Client: The target is a bacterial family 2 glycosyl transferase: MALPGITVITPSYNQASFIQETIESVLSQGYPSLQYLIIDGASTDDTAAVVAPYTDRLTFLSEPDRGQTDAINKGLRMATGEVVCWLNSDDYFLPGTLQAVGTFFANNPAALWLTGDCLIINESGQPIQGPIKTYKRLLRSLSPAAFLGLTNAVCQPATFWRRNAHEQLGYLHENLRYTMDYDWWLRLGQAQPPVVSGQVFSAFRIHSASKGGSQFEQQFAEDYETLCRNEPSPVVRGLHRLHNQLITTAYRLLK

The starting minibinder is: MDYTEEEKDEIIEDILLIGFVMAALVGGDDIEEVFDKFAAALLEPAPMPEKYRERVEAYRELLRR

The predicted pose of the binder on its target:
């Protein structure tokens, strides 16, 4: 069984501080049939200079874009790998991730998508533990209706899918500000439930300064609209809204 | 109203348990298995302390009605 080609897409805009670690985590995988695309939105910081030493092992496209989702879609249209994903320019893969993913898809030709676990790290790269993160990991042990319908518990940087999904499902919706990933998971899930891995594939970095309470209202409004476009059941819709209120309350107690 | 750190932890745990039960109902999952998974994750690697067992059993009984 031959390992499939994998395309990794890193959208980038003014990420000089983090992007080197991201690049090194992808290239150090040593995956035989890797296409690595960095789609940069015409950064004005040192991003291009940080990427330059690696340009013999990746594709760097820098031009103005309409935001992160536009950059990801550009990469998806350029992708040649059988399996695709995106990894943000401040996240990273753990060692062995692409080998495990490639082996999974080689051994499971009918599987459409795979989602695993991720570490949560702070700006300095230190792991963070928390009850909401543990909760979301547990939700992934339940049915997809639970971890996609009630709430989005998918770890974006630990999620991989077959490129041919785009032939039937289209691309990410660029008008979404907060939930472009959730919308994509819901569309993938309607086509086929994901295979859930217990393996930790990646690290997701959080930045402490932008987590204000009023942002929850905007994020949850878009989140609910996104669910409703994909979920006809008024019971599931109602439980989703209530669940968002419970999670908001929990975050307020955590500060 | 200011809660102690222990009171905050208990409230957060109750909120998350309610959410996990809602998830089981949405997905049609086995309620008893759901409670066992939740309790195990809260208490890893240690066995479930008695106070958490009582809370989980109380929620199980409520939902069986």
């Amino acid at each position: 069984m031959a390992l499939p080609g994998i395309t990794v897409i890193t959208p980038s805009y003014n990420q000089a501080s983090f992007i080197q670690e991201t690049i090194e985590s992808v290239l150090s995988q040593g995956y035989p049939s890797l296409q690595y695309l960095i789609i940069d939105g015409a950064s004005t910081d040192d991003t291009a200079a940080v990427v330059a030493p690696y340009t013999d092992r990746l594709t760097f496209l820098s031009e103005p874009d309409r935001g992160q989702t536009d950059a990801i879609n550009k990469g998806l249209r350029m992708a040649t790998g059988e399996v695709v994903c995106w990894l943000n320019s401040d996240d990273y893969f753990l060692p062995g991730t692409l080998q495990a993913v490639g082996t999974f898809f080689a051994n499971n030709p009918a599987a459409l998508w795979l989602t695993g676990d991720c570490l949560i790290i702070n700006e300095s790269g230190q792991p963070i533990q928390g009850p909401i993160k543990t909760y979301k990991r547990l939700l992934r042990s339940l049915s997809p209706a639970a971890f996609l319908g009630l709430t989005n518990a998918v770890c974006q940087p630990a999620t991989f899918w077959r490129r041919n999904a785009h032939e039937q499902l289209g691309y990410l919706h660029e008008n979404l500000r907060y939930t472009m990933d959730y919308d994509w998971w819901l569309r993938l899930g309607q086509a086929q439930p994901p295979v859930v891995s217990g393996q930790v594939f990646s690290a997701f970095r959080i930045h402490s300064a932008s987590k204000g309470g009023s942002q929850f209202e905007q994020q949850f409004a878009e989140d609910y609209e996104t669910l409703c476009r994909n979920e006809p059941s008024p019971v599931v819709r109602g439980l989703h809204r209530l669940h968002n209120q419970l999670i908001t309350t929990a975050y307020r107690l955590l500060k | 109203m200011d809660y102690t750190e222990e009171e905050k932890d208990e409230i957060i745990e109750d909120i998350l348990l309610i959410g996990f039960v809602m998830a089981a109902l949405v997905g049609g999952d086995d309620i008893e298995e759901v409670f066992d998974k939740f309790a195990a994750a809260l208490l890893e690697p240690a066995p479930m302390p008695e106070k958490y067992r009582e809370r989980v059993e109380a929620y199980r009984e409520l939902l069986r009605r």

Consultant: Every structure and outcome here is computed, and none rests on a binding measurement.

Client: How does M22Q, in the binder's first helix, fare?

Consultant: It ranks lower than the start. M22 sits against the target's L150, L239, L242 and H243, whereas the glutamine variant cannot be placed reliably. A polar amide probably suits this leucine-rich patch poorly.

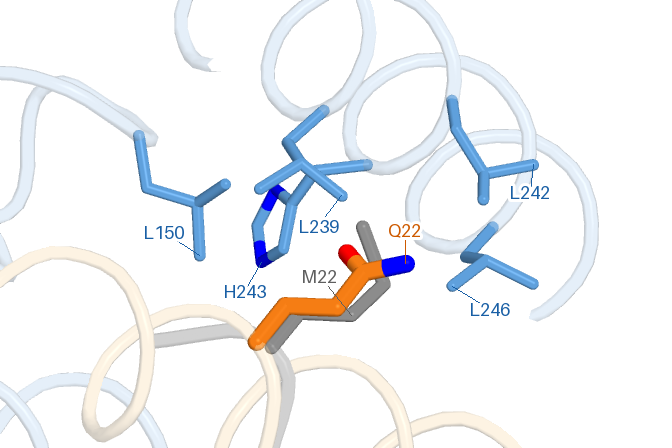
M22Q, with the old side chain gray, the new one orange, and target residues L150, L239, L242 and H243 blue. Here and below, any dashes link polar atoms that lie close in one sampled model; the text goes by what most predictions agree on, which may be fewer bonds.

Client: What about L16E, in the same helix?

Consultant: Predicted binding is weaker. Leucine rests on the rings of target P131 and Y135; with glutamate, the pose is uncertain. Burying a charge there is likely costly.

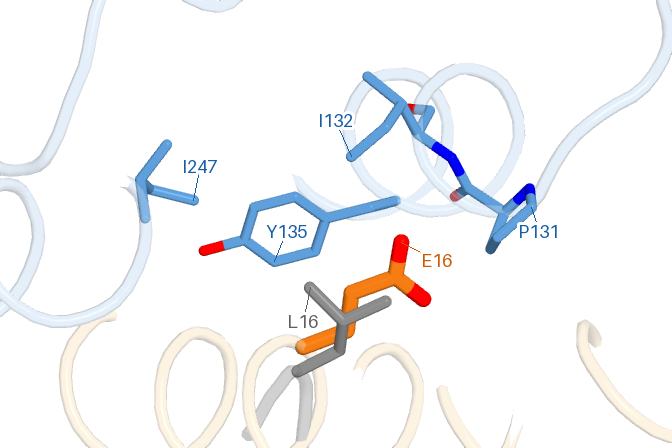
L16E beside target P131, I132 and Y135.

Client: And G27Q, near the end of that helix?

Consultant: This variant ranks lower. G27 only grazes target S143, A145 and A146, and glutamine yields no dependable pose. There may be little room for a side chain.

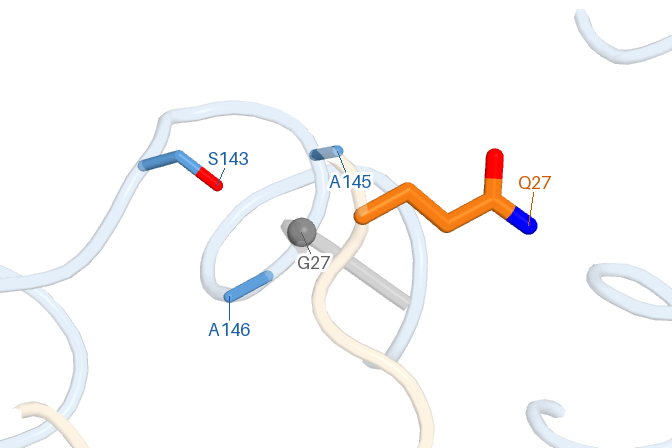
G27Q laid onto the earlier pose, near target S143, A145 and A146.

Client: What does G27F do?

Consultant: It also ranks lower, with glycine's light contact giving way to an uncertain placement. Since polar and aromatic replacements both lose, size or glycine's backbone freedom may be what matters.

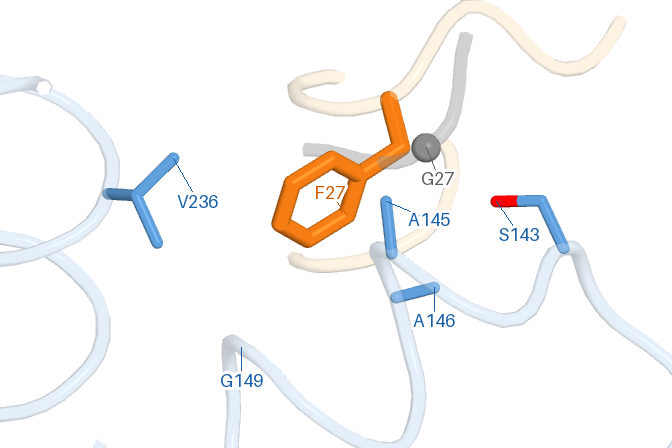
G27F with target S143, A145, A146, G149 and V236.

Client: How about M22V?

Consultant: Predicted binding weakens, and no trustworthy pose emerges. Valine is hydrophobic but short and branched, so it probably cannot match methionine's reach into the target's leucine patch.

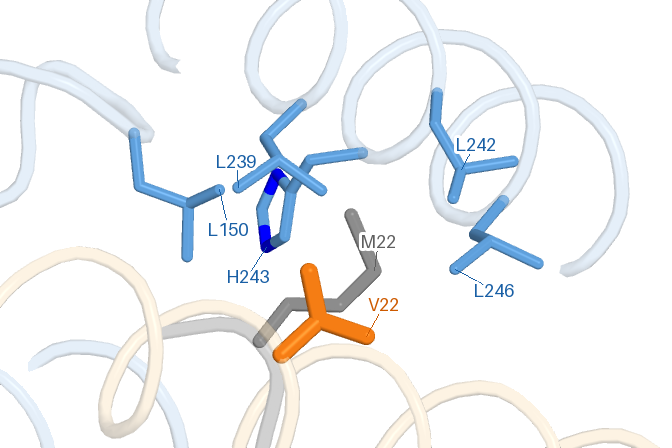
M22V facing target L150, L239, L242 and H243.

Client: What happens with P45E, in the second helix?

Consultant: It ranks higher and becomes the running best. Proline has no steady partner, while glutamate lies against target T134, hydrogen-bonds to it and forms a salt bridge with R137. These contacts, perhaps helped by removing a helix-straining proline, seem to outweigh binder I18 losing touch with target L246.

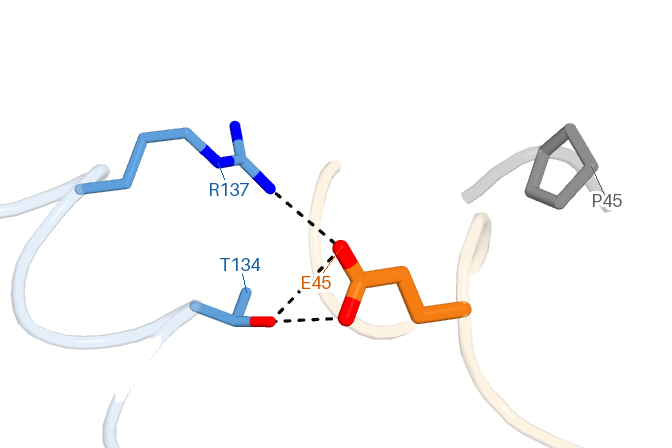
P45E near target T134 and R137, with the old binder laid onto the new pose.

Client: With P45E kept, how does L16Y do?

Consultant: Lower than the running best. Leucine's fit against target P131 and Y135 gives way to an unreliable pose. Taken with L16E, this suggests a site for a medium-sized, nonpolar side chain.

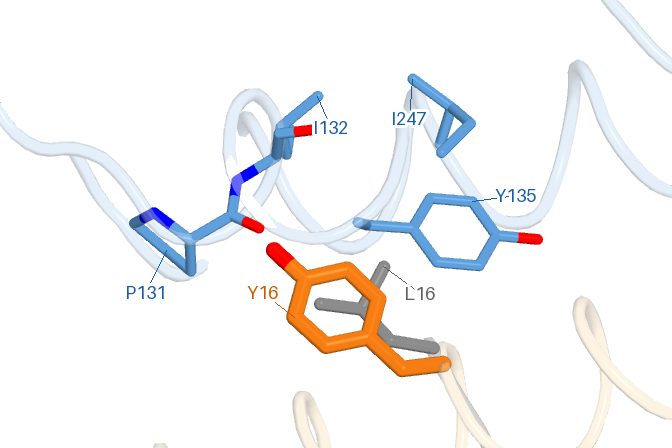
L16Y beside target P131, I132 and Y135.

Client: And L25I, in the first helix?

Consultant: Predicted binding is far stronger, so this mutation is carried forward. Leucine makes no lasting contact, but isoleucine meets target L239. Elsewhere, binder I12 trades target P131 for A250, binder F38 and L42 gain target L142 and P131 respectively, and binder F20 loses target L139 and L142. The benefit may come from both helices settling differently.

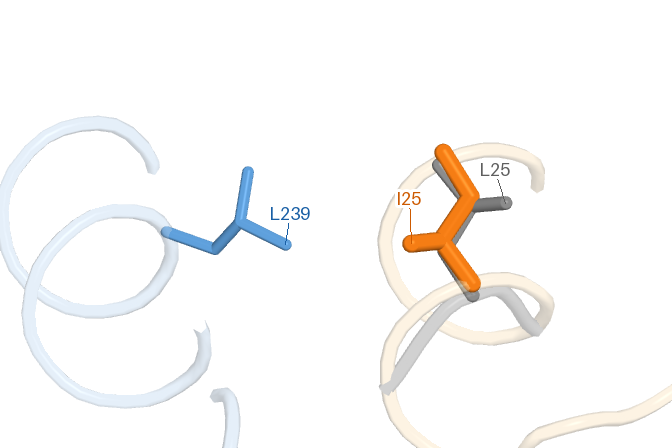
L25I next to target L239.

Client: What about A41L, in the second helix?

Consultant: It ranks far lower. Alanine touches target L138, and leucine adds T134. However, binder V34 and F38 lose target L142, and F38 also loses L138. The extra bulk may prop this helix away, despite some gains along the first.

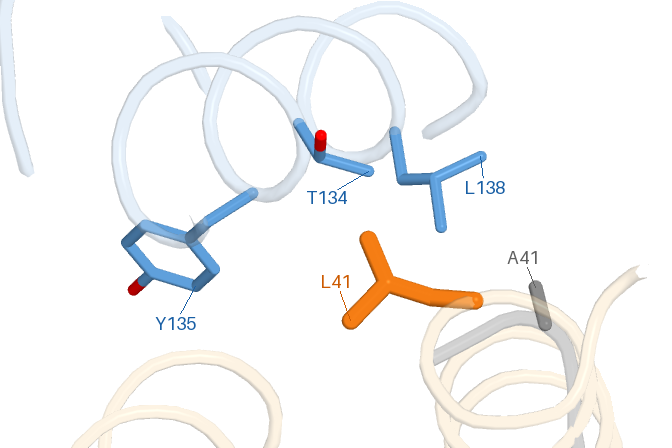
A41L with target T134, Y135 and L138.

Client: How does K8Y fare, early in the first helix?

Consultant: Predicted binding is much weaker. Lysine merely brushes target L253, yet the tyrosine variant has no convincing placement. So faint a contact doesn't explain the drop.

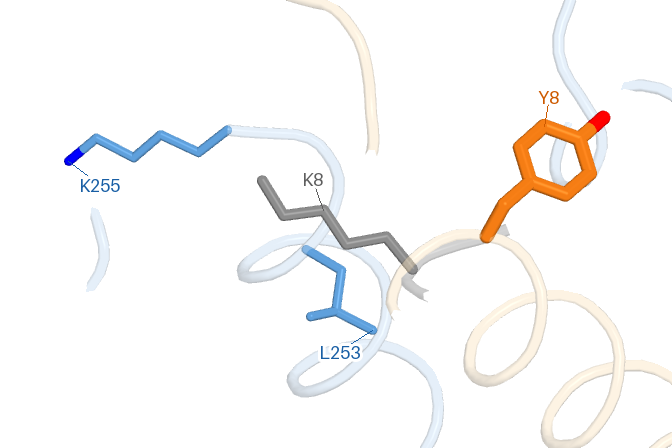
K8Y near target L253 and K255.

Client: And V26M, at that helix's other end?

Consultant: It ranks far lower. Valine nestles among target A145, L150, V236 and L239; methionine exchanges A145 for G149. The first helix gains contacts, but binder V34 and F38 again lose target L142, suggesting that the longer side chain shifts the binder.

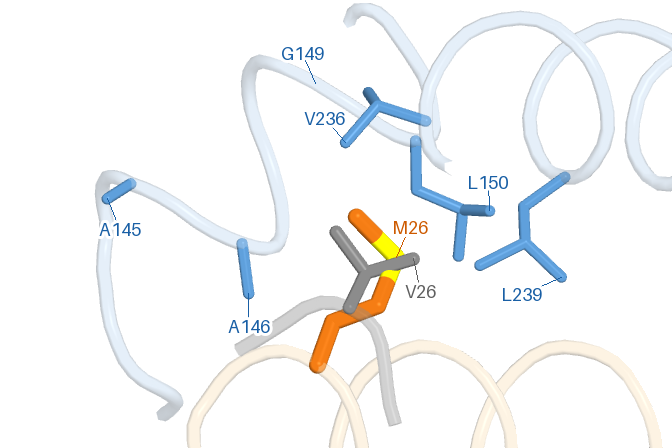
V26M among target A145, G149, L150, V236 and L239.

Client: What does M22T do?

Consultant: It greatly weakens predicted binding. Threonine keeps target L150 and L239 but loses L242 and H243, while binder V26 loses target A145, L150 and V236. All three replacements point to a need for both length and hydrophobicity here.

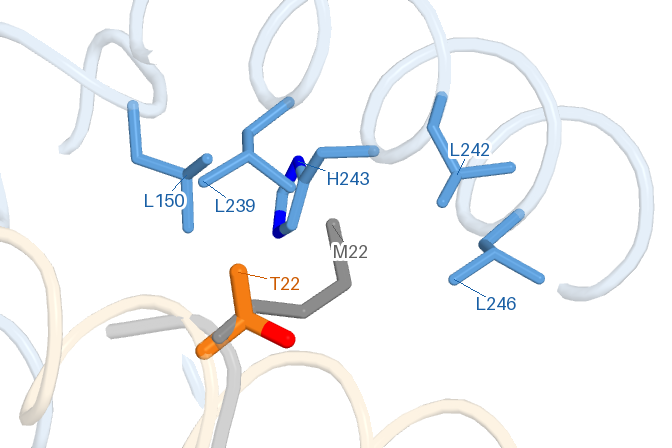
M22T facing target L150, L239, L242 and H243.

Client: How about F20A, in the first helix?

Consultant: This variant ranks higher and is the new running best. Phenylalanine leans on target Y135 and L138, whereas alanine hardly reaches Y135. In return, binder F38 gains target Y135 and L139, and binder K37 hydrogen-bonds to target S141. Removing one ring plausibly lets another seat better.

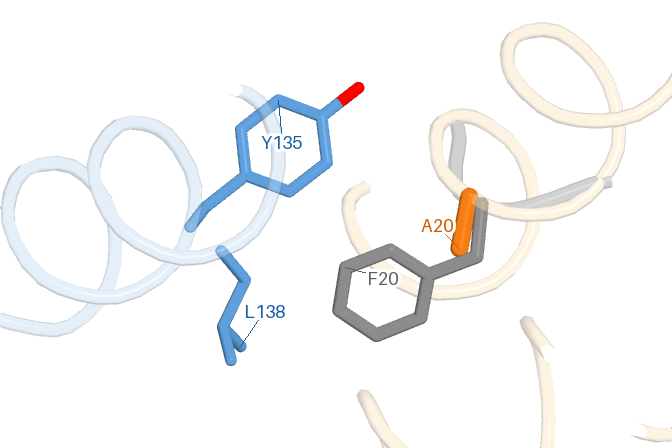
F20A beside target Y135 and L138.

Client: On that background, what about V26L?

Consultant: It ranks about the same, so valine stays. Leucine retains target L150, V236 and L239 but drops A145, and the backbone hydrogen bond from binder G19 to target Y135 disappears. Branched side chains may fit better than methionine, though V26M is judged on a different background.

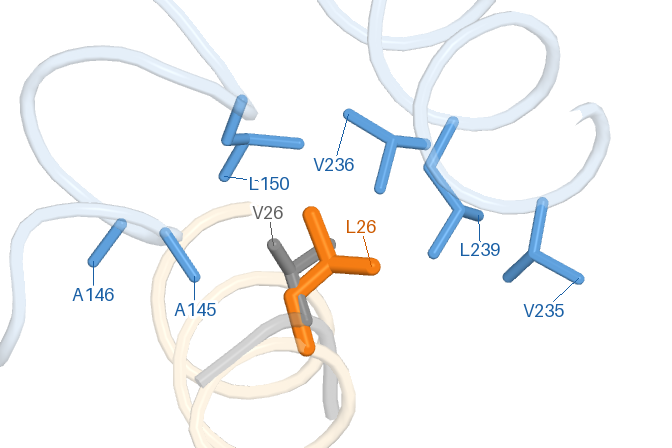
V26L among target A145, L150, V236 and L239.

Client: And F38S, in the second helix?

Consultant: Predicted binding is essentially unchanged, and phenylalanine stays. Its ring covers target Y135, L138, L139 and L142, while serine keeps only L138. Binder K37 and A41 also lose their contacts. These losses don't explain the tie, and they caution against crediting F38 for the F20A gain.

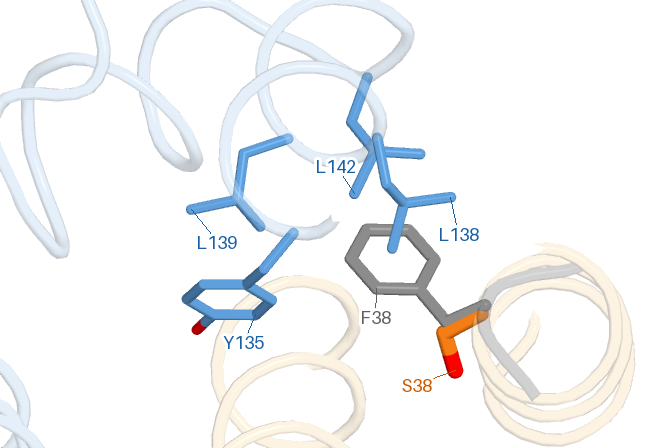
F38S with target Y135, L138, L139 and L142.

Client: What happens with E45Q?

Consultant: The ranking holds about level, so glutamate remains. Glutamine touches target T134 without the hydrogen bond or the salt bridge to R137. P45E may therefore owe more to replacing proline than to adding charge.

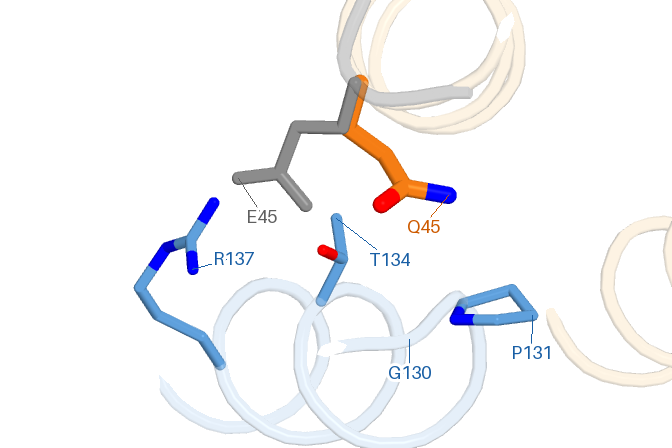
E45Q near target T134 and R137.

Client: How does A20M do?

Consultant: It ranks far lower. Both residues only skim target Y135, so the contacts offer no explanation. Alanine outranking both methionine and phenylalanine suggests that bulk is unwelcome here.

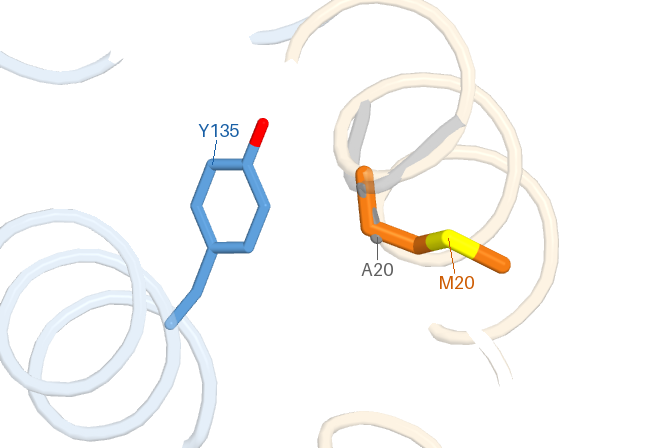
A20M beside target Y135.

Client: And G19K, next door?

Consultant: Predicted binding is weaker. Glycine's backbone hydrogen bond to target Y135 is replaced by lysine lying against Y135, H243 and L246. Binder I11 and I12 slip off target L253, although binder K8 and I11 gain target L254. A long, charged side chain probably displaces the helix.

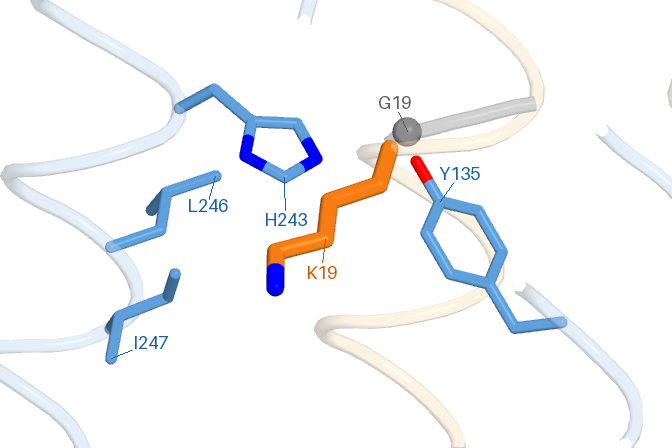
G19K with target Y135, H243, L246 and I247.

Client: Which design is best overall?

Consultant: The one carrying P45E, L25I and F20A, which ranks far higher than the start and has a confidently predicted interface: MDYTEEEKDEIIEDILLIGAVMAAIVGGDDIEEVFDKFAAALLEEAPMPEKYRERVEAYRELLRR

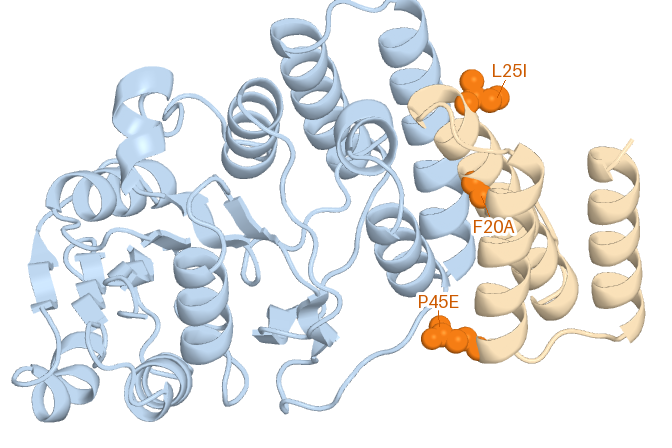
The final complex, with the target pale blue, the binder pale orange, and binder A20, I25 and E45 as orange spheres.

Client: So what does this target want from a binder?

Consultant: The predictions favor a mostly hydrophobic face on two helices. On the first, I11, I12 and I15 cover the target's surface from L246 to L254. Position 16 favors leucine against target P131, I132 and Y135. Position 22 favors long, nonpolar methionine in the patch around target L150 and L239, with valine or leucine beside it at 26. Isoleucine is preferred to leucine at 25, though its own contact does not persist in the final model.

On the second helix, V34, F38, A41 and L42 lie along the target from P131 to L142, flanked by polar contacts from K37 and E45. Position 38 tolerates serine, and 45 takes glutamate or glutamine in preference to proline.

The predictions also favor keeping small residues: glycine at binder positions 19 and 27, and alanine at 20 and 41. They disfavor bulk at those sites, tyrosine at 8, glutamate or tyrosine at 16, short or polar side chains at 22, and methionine at 26.